Researcher: The target is a CheW-like domain-containing protein from Pseudomonadota: MANDIRAVLIPIETDRKLLLPNAMVAEVMAMRSVDDSDVDEDWILGTVLWRGWDIPLIDYGLLTGYQNDEPTALASTDNIAVLKCINHPEDLPYFAVLSRGIPKLQLVSRGDIQLHEEKDVNHHAIASLVSIEDEMADIPNMNYLETQLISLIGEPA

The starting binder is a nanobody, numbered sequentially along its chain: EVQLVESGGGLVEAGGSLRLSCVASGLISGIHGMAWFRQVPGQEREFVSHIKVEDDETYYADSVKGRFTISRDNAKNAMYLQMNELKPDDTAVYYCAAQVRRSDSTKGFFSQIFWGQGTQVTVSS

A model of the two together, with the target as the first chain:
């Protein structure tokens, strides 16, 4: 029986990654065209086409203030991680996160994860800060992210 | 506004077949993707299959590949799911979904998802 959890580490910028169970990641793909969403939020990059669905693409690093005041342009070497929503999948079944590099699949034991103090969490989109060996990672607040995105789905005409 | 109506669910013995239908009506010109999801009470809704409206390219969950076939009839605004070699684990309420893109949106996201009311599929052993 497996005692480890398969996890994905998604690089969001320089020294920080997102940590998610592999089961929550639907697909990792190379950067592709991003359609403008007309949303007035700078952390929402637009939409990408995935398996025939238009899904929102977000810049988690920009949302959480991890980047400085100047957003980094999208590059052909960036990746897209498509995530499964767990809150209200009938309203928003998937969204995507910008990956600044290649996400890493890693087996993680419970003893490998060290939780940092809650006082170090500085944004509602961050549920926890953790260390895995020497790497810092965010556990994202999926409820917050999903709720923010659902609130931005257009109204009926 | 898009309305989706599923039909074709029922009771079938393991190894049998069913064909689900989903008919779209209303302001359907913006539909660019259609899909089937399924749900067992107390569990999350699960992706089954998706078809692109533009080119009929198809996608399947691993659990149904080779057994289920999604198709469309553009003239009837209908989508179908042919389910062969049914197993008890396929028992669920099956939902049709459509993703509708607004070409003139100035606010919000471009696509909204519309769901049907669901049709029950029960596979007995």
């Amino acid at each position: 029986m497996a005692n480890d959890i398969r996890a994905v580490l998604i690089p969001i910028e320089t020294d920080r990654k997102l940590l998610l169970p592999n089961a929550m990641v639907a697909e990792v793909m190379a950067m592709r065209s991003v359609d403008d969403s007309d949303v007035d939020e700078d952390w929402i990059l637009g939409t990408v086409l995935w398996r025939g669905w238009d899904i929102p693409l977000i810049d988690y690093g920009l949302l959480t203030g991890y980047q400085n005041d100047e957003p980094t342009a999208l590059a052909s070497t960036d990746n897209i991680a498509v995530l499964k929503c767990i809150n209200h999948p009938e309203d928003l079944p998937y969204f995507a996160v910008l990956s600044r590099g290649i996400p890493k699949l890693q087996l993680v034991s419970r003893g490998d994860i060290q939780l940092h103090e809650e006082k170090d969490v500085n944004h509602h989109a961050i549920a926890s800060l953790v260390s895995i060996e020497d790497e810092m990672a965010d556990i994202p607040n999926m409820n917050y992210l999903e709720t923010q995105l659902i609130s931005l789905i257009g109204e009926p005409a | 506004e898009v309305q989706l109506v599923e039909s074709g669910g029922g009771l079938v013995e393991a190894g049998g077949s069913l064909r689900l239908s989903c008919v779209a009506s209303g302001l359907i010109s913006g539909i660019h993707g259609m899909a089937w999801f399924r749900q067992v009470p107390g569990q999350e809704r699960e992706f089954v299959s998706h078809i692109k409206v533009e080119d009929d390219e198809t996608y399947y969950a691993d659990s149904v590949k080779g057994r289920f076939t999604i198709s469309r009839d553009n003239a009837k605004n209908a989508m179908y799911l042919q389910m062969n070699e049914l197993k008890p684990d396929d028992t669920a309420v099956y939902y049709c979904a459509a993703q509708v893109r607004r070409s003139d949106s100035t606010k919000g996201f471009f696509s909204q998802i519309f769901w049907g009311q669901g049709t029950q599929v029960t596979v007995s052993s």

Modeller: All structures and binding effects discussed here are computed; none come from measurements.

Researcher: If we make Y59->V + R102->K + K107->D in the binder, do we lose affinity?

Modeller: Yes, predicted affinity falls. Binder Y59 rests against target R51, while R102 and K107 only graze the target. The variant cannot be placed reliably, so lost aromatic packing is just one possible cause. The starting design stays.

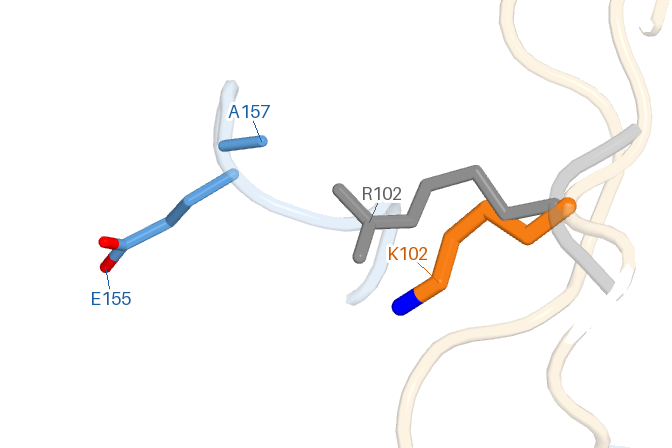
R102->K overlaid on the earlier pose, with the old side chain gray, the new one orange and target E155 and A157 blue. Each close-up shows one of several predicted models, with close polar atoms joined by dashes; some don't hold up in repeat predictions, and the text doesn't count them.

Researcher: How does H50->W + Q99->V affect recognition of the target?

Modeller: Predicted recognition suffers, so both are dropped. Binder H50 and Q99 flank target W53 and hydrogen-bond to the backbone of target R51 and D54, respectively. Valine's side chain cannot make such a bond, which may matter, though the new pose is uncertain.

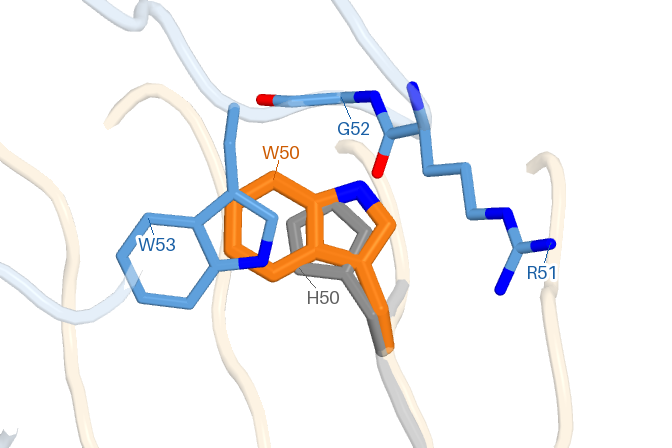
H50->W overlaid on the earlier pose, beside target R51, G52 and W53.

Researcher: Does Y59->R + R102->K hurt binding?

Modeller: Yes, it is predicted to hurt, and neither is kept. No dependable pose emerges, but replacing the CDR2 tyrosine with arginine could bring an unwelcome positive charge beside target R51.

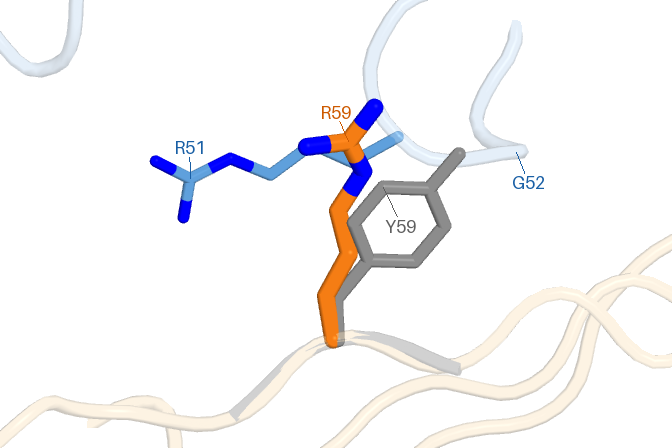
Y59->R overlaid on the earlier pose, near target R51 and G52.

Researcher: What happens when the binder carries H50->Y + Q112->K?

Modeller: Predicted binding improves, making this the running best. Binder Y50 still lies against target G52 and W53, with its hydrogen bond now going to the G52 backbone. In CDR3, K112 keeps the contact with target I153 and adds P156, which binder V100 and F114 also reach. That extra packing may help, though neither mutation is isolated.

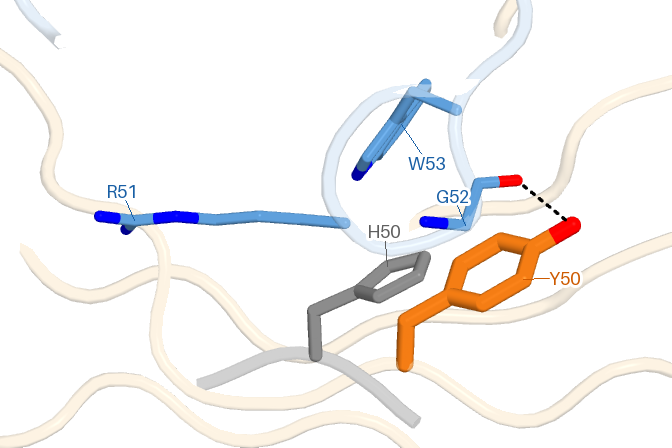
H50->Y beside target R51, G52 and W53.

Researcher: Does R102->P + F109->L + F110->L impair binding?

Modeller: No, modelled binding improves, and all three carry forward. Binder P102 touches target G154 as arginine did. Binder L109 trades target V39 for L152 and G154, while binder L110 loses target L149 but gains backbone hydrogen bonds to L152 and G154. Binder K112 also forms a salt bridge with target E155. The smaller, still hydrophobic leucines may let the backbones approach.

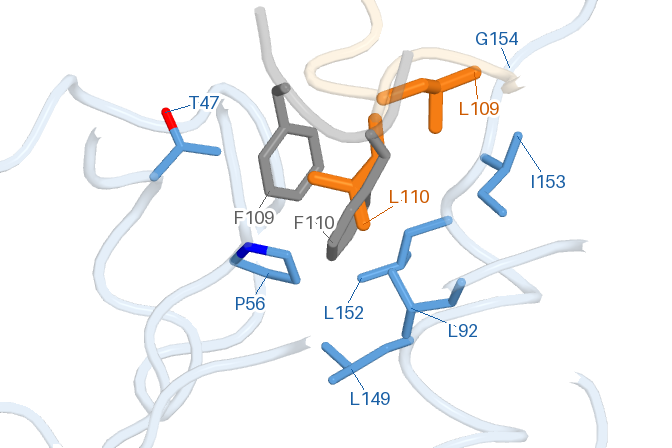
F109->L and F110->L among target P56, L149, L152, I153 and G154.

Researcher: If we swap in Y50->H + S105->V, does the binder hold on any differently?

Modeller: Not really; the predicted hold is about the same, and the running best stands. Histidine preserves tyrosine's hydrogen bond and packing at target G52 and W53, suggesting either ring serves. Binder V105 merely brushes target D38.

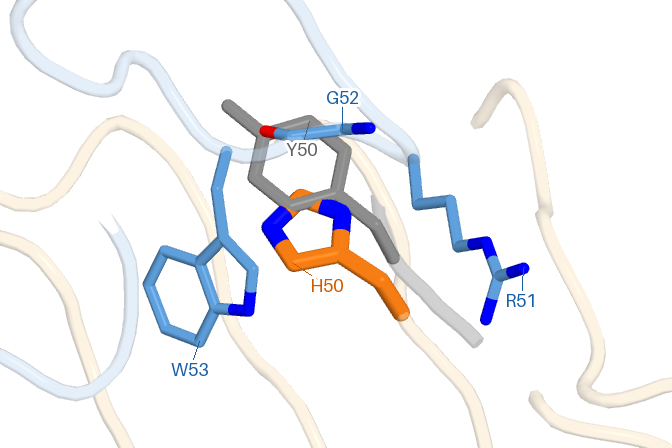
Y50->H next to target R51, G52 and W53.

Researcher: If we make K112->P + F114->I, do we lose affinity?

Modeller: No, predicted affinity rises greatly, giving a new running best. Binder P112 gives up the salt bridge to target E155 and sits against I153 and G154, while binder I114 loses touch with target P156. The pose shifts, bringing framework F37, R45 and F47 against target P93, E90 and W50, respectively. Proline restricts the backbone and may shape CDR3 to permit this broader fit, although I114 could contribute.

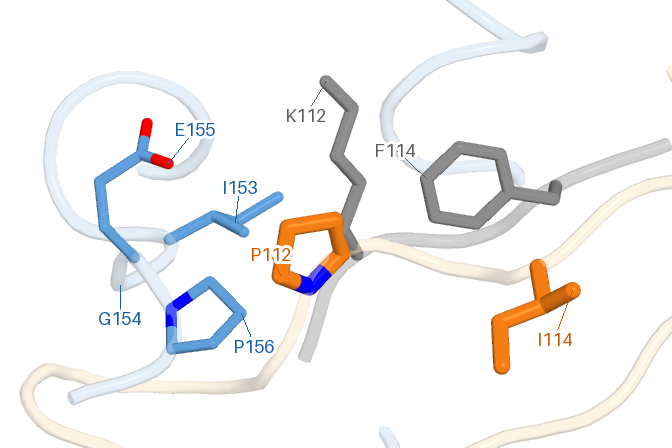
K112->P and F114->I alongside target I153, G154, E155 and P156.

Researcher: What does D104->G + I113->P do to recognition?

Modeller: Recognition suffers badly in the prediction, so neither is kept. Binder position 104 has no stable contact either way. Binder I113 spans target W53 and P93, whereas proline reaches only W53. The pose moves and binder F37 loses target P93 and Y94, suggesting a loosened hydrophobic cluster.

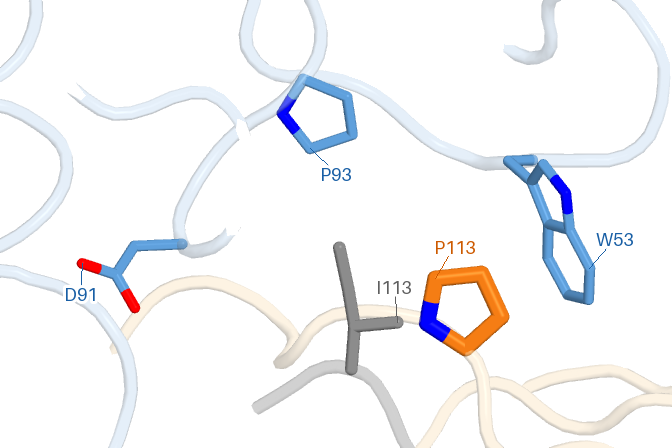
I113->P near target W53, D91 and P93.

Researcher: Does G30->R + P112->K + I113->P hurt binding?

Modeller: Yes, predicted binding is far weaker, and the running best stays. Binder R30 hardly reaches the target, K112 forms salt bridges with target D91 and E155, and binder P113 retains target W53 and P93 while adding D91. Those gains do not explain the drop, but framework R45 and F47 losing target E90 and W50 might.

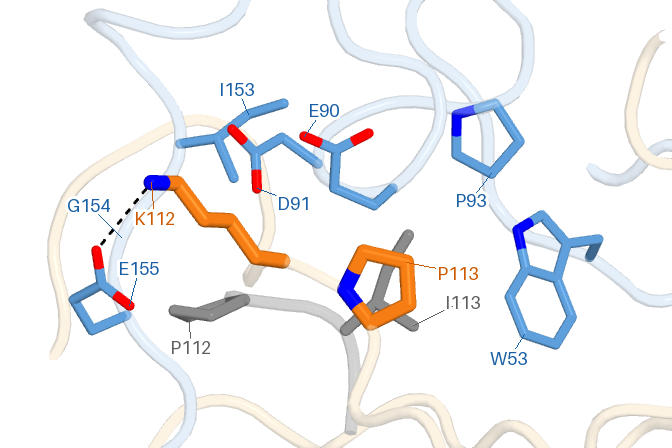
P112->K and I113->P among target W53, D91, P93, I153 and E155.

Researcher: What happens when the binder carries D104->G + P112->K?

Modeller: Binding is expected to deteriorate sharply, so both are dropped. Binder G104 makes no lasting contact, and K112 regains target E155. However, the pose shifts and the framework contacts with target P93, E90 and W50 disappear. The fit accompanying proline seems worth more than the salt bridge, though glycine's flexibility could also cost something.

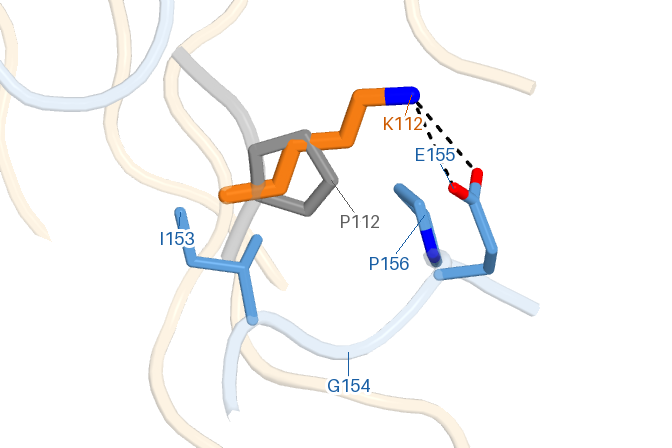
P112->K beside target I153, G154, E155 and P156.

Researcher: Does Y50->D + A97->I + L109->Y impair binding?

Modeller: Yes, computed binding is severely impaired, and none is retained. Binder D50 touches target R51 but abandons G52 and W53, while binder I97 meets W53 as alanine did. The bulkier binder Y109 loses target I44, P56 and the backbone bond to L152. Losses at either site could matter in this shifted pose.

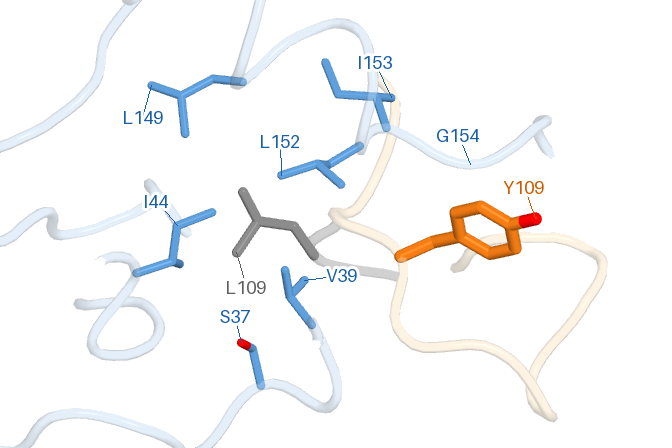
L109->Y among target I44, L152, I153 and G154.

Researcher: With Y59->V + A97->V swapped in, does the binder hold on any differently?

Modeller: Yes, its predicted hold is much weaker, so the running best stands. Binder V59 keeps target R51 but loses G52, and binder V97 still touches target W53. The pose shifts, costing framework contacts with target W50, P93 and Y94. Valine may be too short at 59 or too bulky at 97.

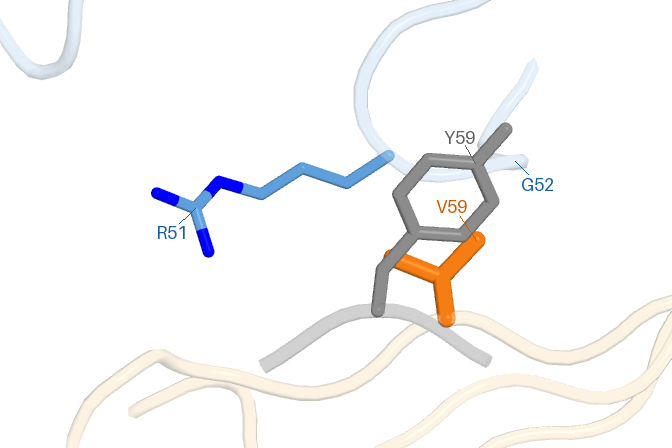
Y59->V beside target R51 and G52.

Researcher: If we make Y50->M + L110->R, do we lose affinity?

Modeller: Yes, predicted affinity falls steeply, and both are discarded. Methionine lacks the ring and hydroxyl that binder Y50 presents to target G52 and W53. Arginine brings charge and length where binder L110 nestles against target T47, D54 and P56. Either could disrupt the fit, but there is no trustworthy pose to show how.

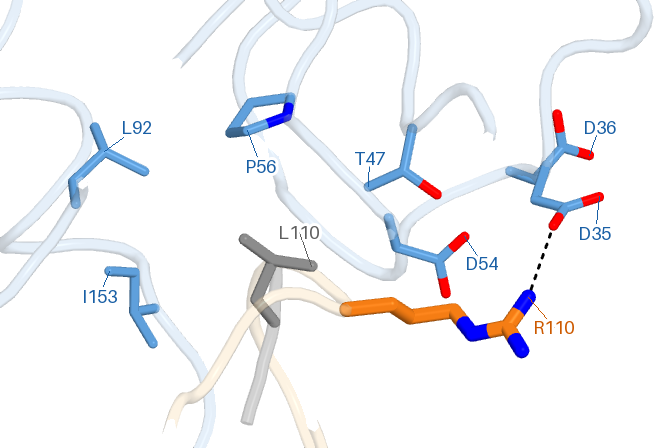
L110->R near target T47, D54 and P56.

Researcher: How does Y50->W + L110->I affect recognition?

Modeller: Modelled recognition suffers greatly, so neither carries forward. Binder W50 keeps tyrosine's contacts, which leaves little explanation there. Binder I110 exchanges target T47 and D54 for L149 and I153, and framework E44 loses its salt bridge to target K84. A larger ring or different branching may subtly alter the seating.

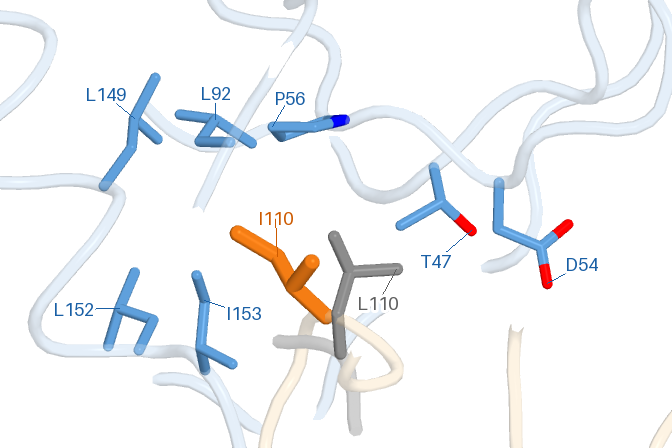
L110->I among target T47, D54, P56, L149 and I153.

Researcher: Does S105->L + G108->S hurt binding?

Modeller: Yes, it is predicted to hurt a great deal, and both are dropped. Binder position 105 loses its backbone hydrogen bond to target A157, while binder 108 only skims the target either way. Binder Q99 also loses its bond to target D54. Small serine and flexible glycine may support a loop shape that their replacements disturb.

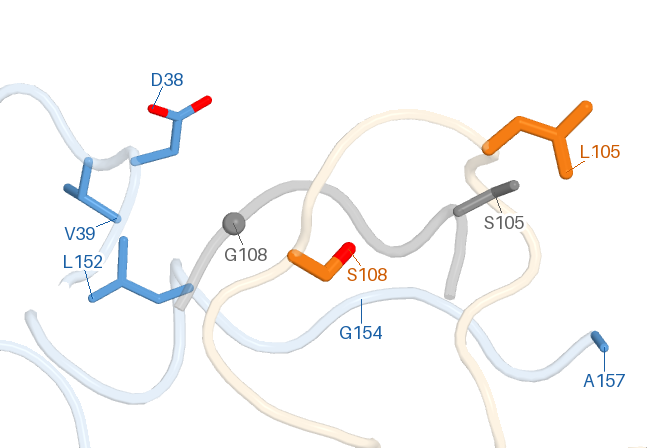
S105->L and G108->S near target D38, V39, L152, G154 and A157.

Researcher: Which design comes out best overall?

Modeller: The one carrying H50->Y + R102->P + F109->L + F110->L + Q112->P + F114->I, predicted to bind far better than the start: EVQLVESGGGLVEAGGSLRLSCVASGLISGIHGMAWFRQVPGQEREFVSYIKVEDDETYYADSVKGRFTISRDNAKNAMYLQMNELKPDDTAVYYCAAQVRPSDSTKGLLSPIIWGQGTQVTVSS

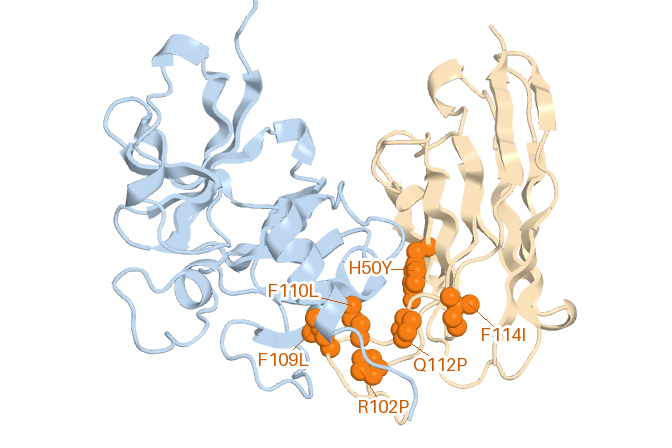
The whole final complex, with the target pale blue, the binder pale orange and side chains differing from the start as orange spheres.

Researcher: What does this target want from a binder?

Modeller: The predictions favor surrounding target W53 with binder A35, F37, Y50, A97, Q99 and I113. They point to tyrosine or histidine at binder position 50, tyrosine at 59, small alanine at 97 and hydrogen-bonding glutamine at 99. Along target L152 to G154, they favor binder leucines at 109 and 110, combining hydrophobic packing with backbone bonds, and proline at 112. Framework F37, E44, R45 and F47 broaden the interface.

They disfavor aspartate, methionine or tryptophan at binder 50, valine or arginine at 59, tyrosine at 109, arginine or isoleucine at 110, returning to lysine at 112, and proline at 113. Because the mutations come in groups, each preference is an inference. Overall, the predictions favor a CDR3 that fits while keeping the framework engaged, even at the cost of a salt bridge.